Interviewer: The target is a winged helix-turn-helix transcriptional regulator from Bacteroidota: MAITYEKKLPTVLNNGLGKFFEVISGKWKAFLLFHIHTGVKRPGQLQRIIPEADRRVLDQQLNELLIHGLLHKKIVEQKPLHVEYELTTIGESILPVLCKMNDWGDFYKEENERRSHNEK

The starting design is an 82-residue minibinder: MEKLTHEEVLAKLKELKERMRNAETLEEKMEAYKEFKEFSKANIDTEPVDSEEEAEVFKKAVYGYLDMMDKQYEKAKEEERQ

The predicted pose of the binder on its target:
């Protein structure tokens, strides 16, 4: 009997948090979602604002967000190819969660900075 | 005045970011960042856009990134002074 790993998560991670991290896991995914929400919809524009990212990695993470249902991909159809991404309703719904994570991250940075000053 | 392609702009920006990452001193990082910032602004119009509204959204995103970097270097400079 063969053992396969067709499931994306182990059983212990097959819960809400596990699913959430499966969906959002990726160095650039949160950044991509926020900027697409504000109107930066073209892959070339997204690449321009994070030039340190490999274009192939950005395209892969955009595709993963598409597969998980957080993005729509629209081919606008110009004489040169013109692709735009937009958030889906599900994609919009994750933004408040990401905002809370960002707020906590900001708090954590300020806390570490304050502790460094006190340890002077 | 020579116009750079999108690909040429990205290649240069990537090169400047690598120089910033590999710099050994804060002064060297800030010099590379200064070059990155100037180049980014000078070539902000290389992306095709369909409307002035789209251009403004894109430019706002680029300037937002540069603002974030400015603040990071200002903070690092203050910490070095103590």
């Amino acid at each position: 009997m063969a053992i396969t790993y067709e499931k994306k998560l182990p059983t212990v991670l097959n819960n809400g948090l596990g699913k959430f991290f499966e969906v959002i896991s990726g160095k650039w995914k949160a950044f991509l979602l926020f900027h697409i929400h504000t109107g930066v919809k073209r892959p070339g524009q997204l690449q321009r604002i994070i030039p340190e990212a490999d274009r192939r990695v950005l395209d892969q993470q955009l595709n993963e967000l598409l597969i998980h249902g957080l993005l729509h991909k629209k081919i606008v159809e110009q004489k040169p190819l013109h692709v735009e991404y937009e958030l889906t309703t599900i994609g919009e719904s994750i933004l408040p969660v990401l905002c809370k994570m960002n707020d906590w991250g900001d708090f954590y940075k300020e806390e570490n900075e304050r502790r460094s000053h006190n340890e002077k | 005045m020579e116009k750079l392609t999108h690909e040429e702009v990205l290649a240069k920006l990537k090169e400047l970011k690598e120089r910033m990452r590999n710099a050994e001193t804060l002064e060297e990082k800030m010099e590379a960042y200064k070059e990155f910032k100037e180049f980014s602004k000078a070539n902000i119009d290389t992306e095709p856009v369909d409307s002035e509204e789209e251009a403004e959204v894109f430019k706002k995103a680029v300037y937002g990134y540069l603002d974030m970097m400015d603040k990071q270097y200002e903070k690092a400079k203050e910490e070095e002074r103590q």

Where do they meet?

Designer: The binder's three helices gather around the target's G39 to E52, a stretch offering charged R42, R48 and E52, polar Q45 and nonpolar V40, I49 and P51. Helix 3 also reaches the target's E113. Every structure and binding outcome here comes from computed models of the complex, not from measurement.

Interviewer: What does N43Y/A61L do?

Designer: It is predicted to bind more weakly than the start. Originally, N43 in helix 2 hydrogen-bonds through its backbone to target R48, and A61 in helix 3 rests on target I49. The mutant has no reliable placement, so crowding by the larger side chains is only a guess.

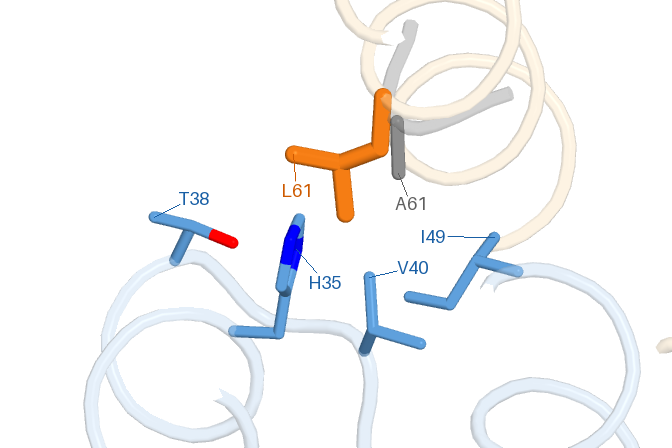
A61L laid onto the earlier pose, with the old side chain gray, the new one orange and target H35, T38, V40 and I49 blue. Dashes in these pictures mark polar contacts in a single prediction; the description keeps to bonds found in a majority of the models.

Interviewer: And K17W/F36W?

Designer: Predicted binding is tighter, making this the best design so far. In helix 1, K17 lay against target E52, whereas W17 covers P51 too. W36 in helix 2 meets that proline as F36 did. Broad rings plausibly suit this loop, though neither substitution can be credited separately.

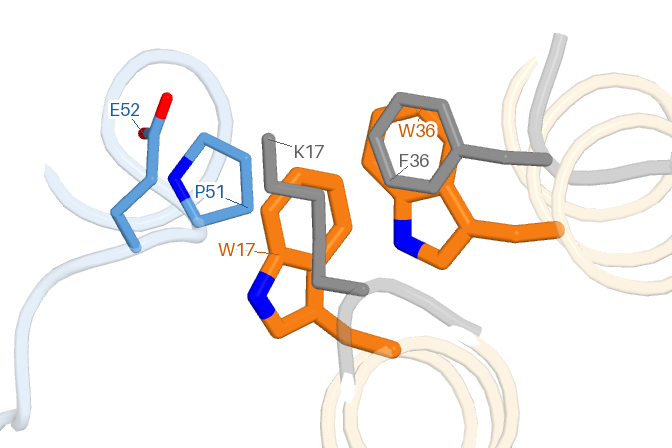
K17W/F36W beside target P51 and E52.

Interviewer: What about S40Y/Y65I?

Designer: That mutant is predicted to bind much more weakly, and cannot be placed with confidence. S40 in helix 2 had hydrogen-bonded to target R48, while Y65 in helix 3 lay over target P51 and E52, bonding to the glutamate. Losing either polar interaction could matter.

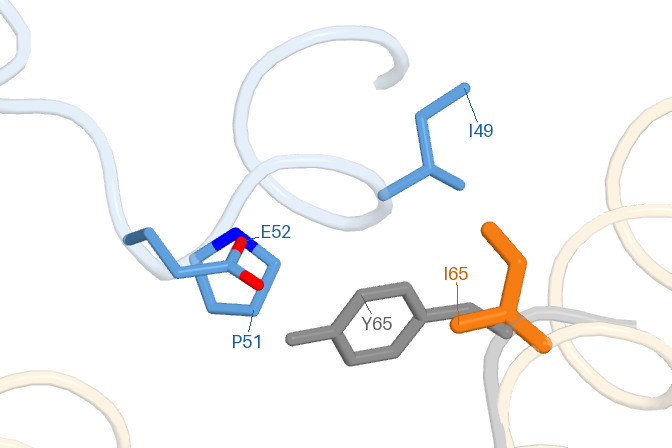
Y65I laid onto the earlier pose, near target I49, P51 and E52.

Interviewer: How does W17K/F58P fare?

Designer: Far weaker binding is predicted, with no dependable pose. It removes the rings covering target P51 and E52, from position 17, and target Q45 and R48, from position 58. Proline may also distort helix 3.

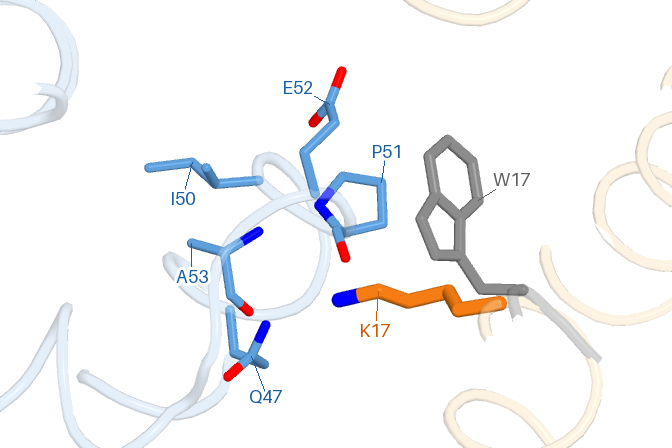
W17K laid onto the earlier pose, near target Q47 and I50 to A53.

Interviewer: And Y65R/E79F?

Designer: It is predicted to bind more tightly, and both substitutions carry forward. R65 trades tyrosine's packing and hydrogen bond for a salt bridge to target E52 and a bond to the target's I49 backbone, a plausible fit for a long, positive donor. Late in helix 3, E79 had no stable partner, and F79 only grazes target S116 and H117.

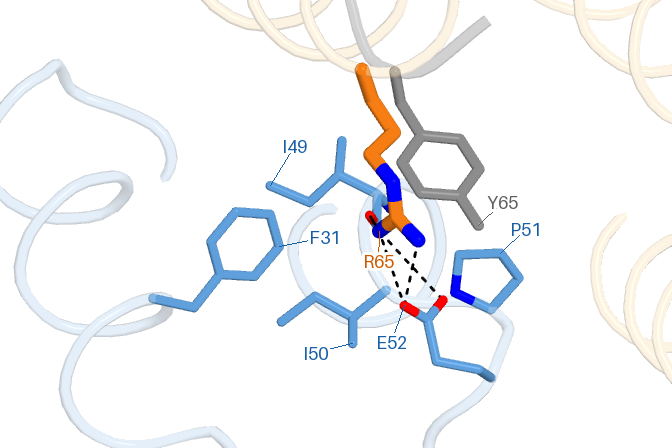
Y65R with target F31 and I49 to E52.

Interviewer: What happens with N43E?

Designer: Predicted binding becomes much weaker. N43 had its backbone bond to target R48, but the mutant finds no trustworthy pose. Glutamate near arginine sounds attractive, and the contacts don't explain the loss.

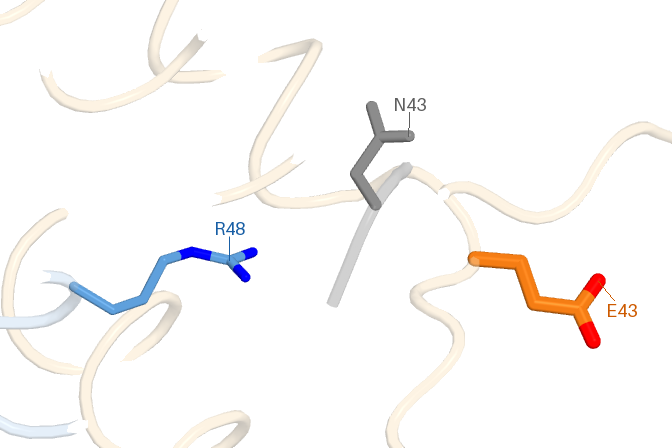
N43E laid onto the earlier pose, beside target R48.

Interviewer: And L13V?

Designer: Predicted binding is about unchanged, so leucine stays. This helix 1 position shifts its packing from target R48 to P51. Binder K14 gains a hydrogen bond while binder E47 loses one, perhaps an even trade.

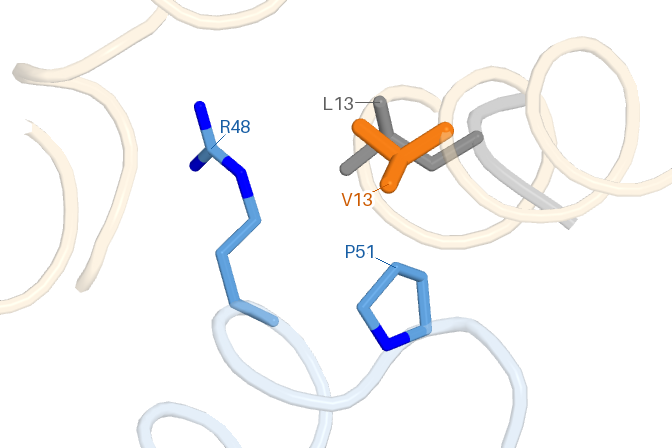
L13V with target R48 and P51.

Interviewer: What about N43H?

Designer: This mutant is predicted to bind much more tightly and becomes the best design so far. Histidine merely brushes target R48, giving up the backbone bond. However, binder S40 regains a hydrogen bond to that arginine, and binder L10 and R65 add packing on target P51 and I50, respectively. The benefit may be indirect.

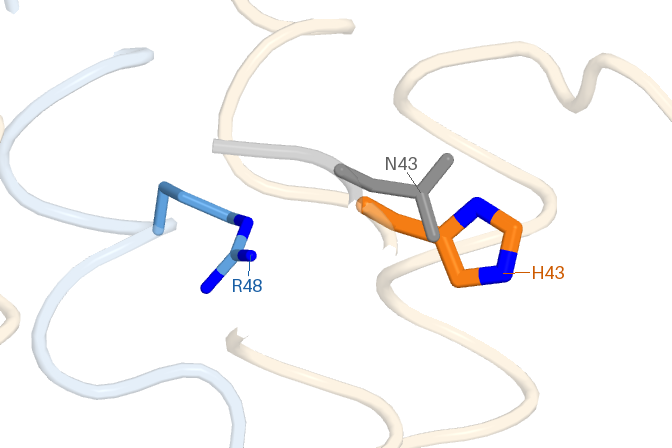
N43H beside target R48.

Interviewer: How about K14N/E54I?

Designer: It is predicted to bind far more weakly. E54 in helix 3 made a salt bridge with target R42 and a hydrogen bond to target Q45. Isoleucine can make neither and just skims target G39. Position 14 loses its light touch on the target's P51 loop, and the binder shifts. The missing polar bonds are the likelier cause.

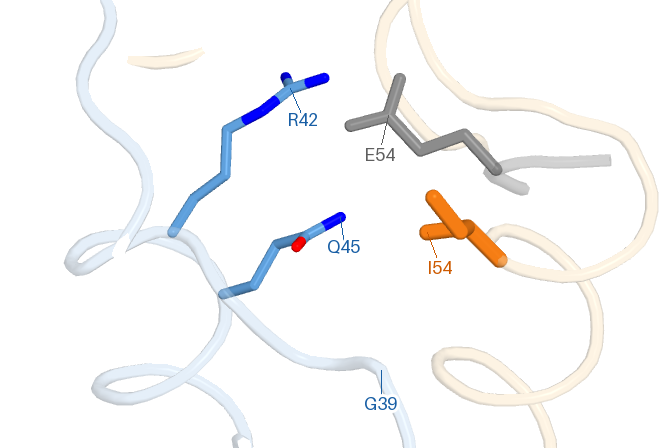
E54I with target G39, R42 and Q45.

Interviewer: And L10F?

Designer: Weaker binding is predicted. Both side chains sit against target Q47, R48 and P51, but binder H6 leaves target G44 and binder Q82 loses its bond to target H117. The ring may nudge helix 1 without reaching anything new.

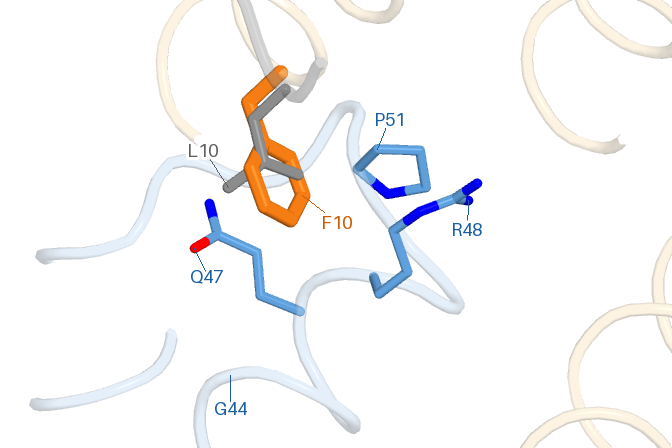
L10F with target G44, Q47, R48 and P51.

Interviewer: What does D50N/F79G do?

Designer: It weakens predicted binding greatly. D50, in the loop before helix 3, exchanges its salt bridge with target R42 for a hydrogen bond to target H82. Glycine gives up F79's packing on target H117 and may loosen the helix. Either could contribute.

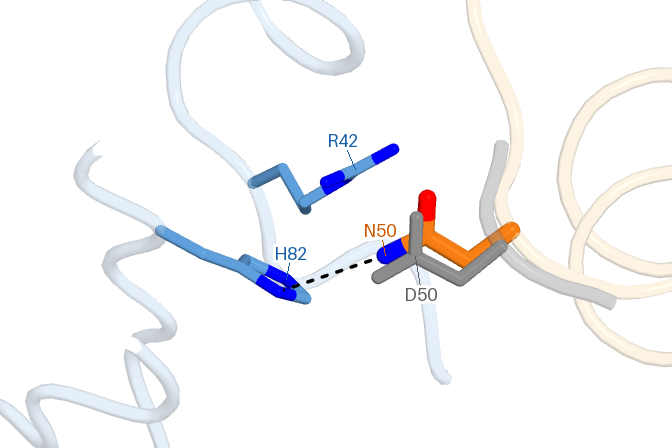
D50N with target R42 and H82.

Interviewer: And H6K/W36F?

Designer: The pair is predicted to bind more tightly and is kept. K6 in helix 1 drops histidine's contact with target G44, and the restored F36 still meets target P51. Binder K14 gains hydrogen bonds to the target backbone at P51 and A53, which may explain the improvement.

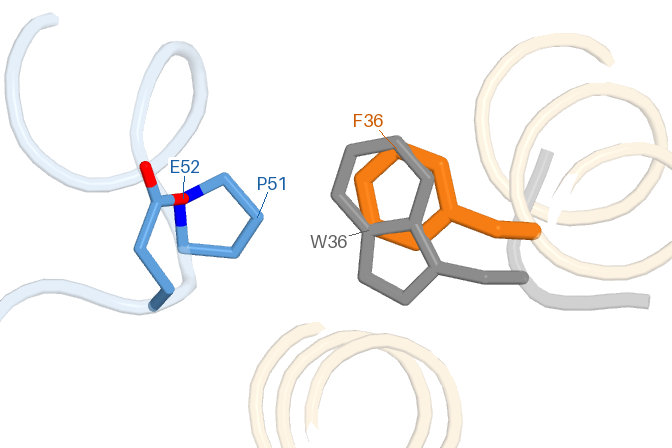
W36F beside target P51 and E52.

Interviewer: What about V9I/P48H?

Designer: Much weaker binding is predicted. Position 9 in helix 1 still grazes target R48, and the binder's loop position 48 keeps its backbone bond to target Q45, so local contacts explain little. Farther off, R65 loses its packing on target I49 and I50. Proline's rigidity might help seat the binder.

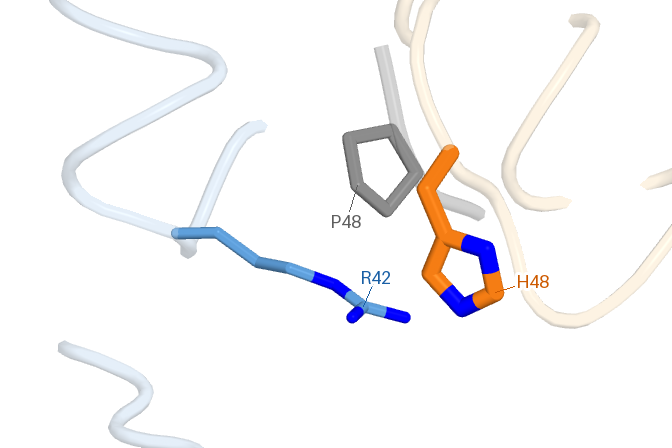
Binder P48H near target R42.

Interviewer: And D50S/R65M?

Designer: This mutant is predicted to bind far more weakly. Serine reduces the salt bridge with target R42 to a hydrogen bond. Methionine scarcely reaches target I49, losing the backbone bond there and the bridge to target E52. Both charge pairs vanish together, so their costs can't be separated.

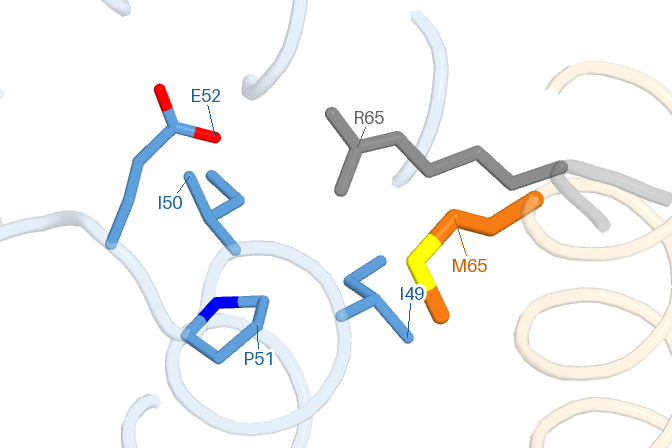
R65M with target I49 to E52.

Interviewer: How does L10F fare in the present background?

Designer: Again it is predicted to bind more weakly. The ring keeps leucine's contacts with target Q47 and P51, but K14 loses its bonds to the target backbone. In both backgrounds, extra bulk seems to cost contacts elsewhere.

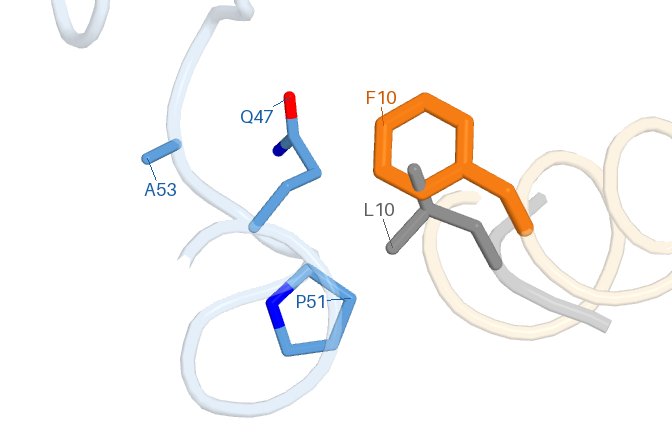
L10F with target Q47, P51 and A53.

Interviewer: And S40L/V62L?

Designer: The prediction is weaker binding. L62 in helix 3 packs against target R48 and I49, which valine only brushed, but L40 forfeits serine's hydrogen bonds to R48. K14's bonds go too. The added packing apparently doesn't compensate.

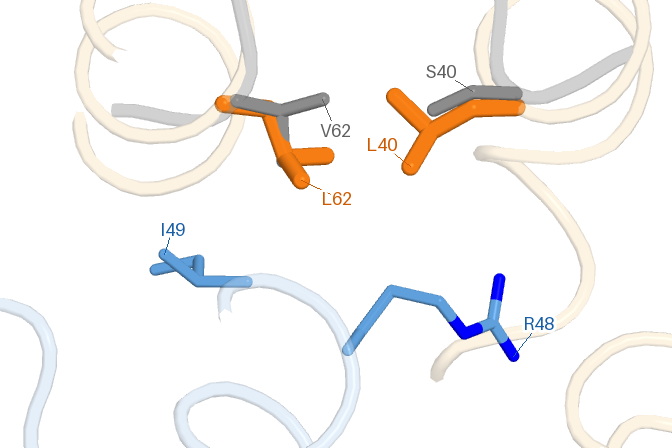
S40L/V62L beside target R48 and I49.

Interviewer: What about E47L/F79E?

Designer: It is predicted to bind much more weakly. In the binder's loop, L47 keeps contact with target Q45 and adds R48, while S40 and K14 lose hydrogen bonds. E79 replaces a lightly touching ring with negative charge near target E113. Repulsion there, or disturbance around R48, could be responsible.

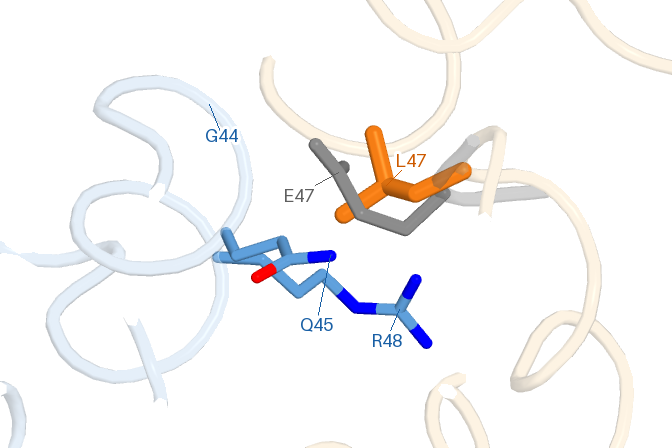
E47L with target G44, Q45 and R48.

Interviewer: Which design comes out best overall?

Designer: The one carrying H6K/K17W/N43H/Y65R/E79F, with position 36 back to phenylalanine. Its modelled interface is confident, and it is predicted to bind much more tightly than the start: MEKLTKEEVLAKLKELWERMRNAETLEEKMEAYKEFKEFSKAHIDTEPVDSEEEAEVFKKAVYGRLDMMDKQYEKAKEFERQ

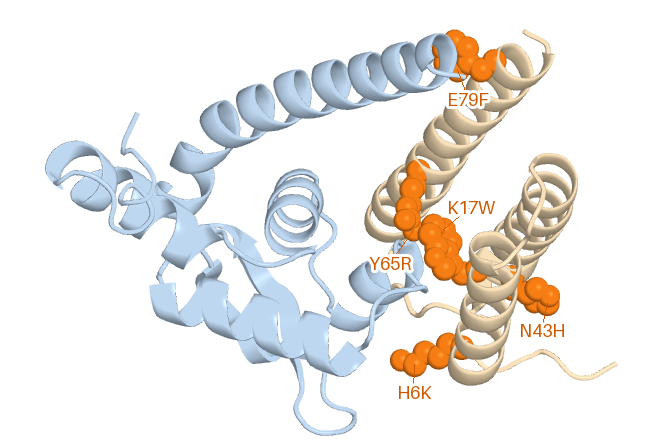
The final complex, with the target pale blue, the binder pale orange and side chains that differ from the start as orange spheres.

Interviewer: So what does this target want from a binder?

Designer: The predictions favor matched charges around a nonpolar patch. Acidic D50 and E54 face target R42, R65 pairs with target E52, and K75 meets target E110 and E113. L10, L13, W17 and F36 cover the target's P51 region, where K14 bonds to the backbone, and valine is tolerated at 13. F58 and small A61 rest on target I49. Near target R48, the models prefer hydrogen-bonding serine at 40 and histidine at 43, the one gain traced to a single substitution.

They disfavor phenylalanine at 10 and glutamate at 43. Less certainly, because the evidence comes from paired substitutions, they argue against removing the charges at 50, 54 or 65, enlarging 40 or 61, replacing the binder's E47 or P48, and putting proline into helix 3.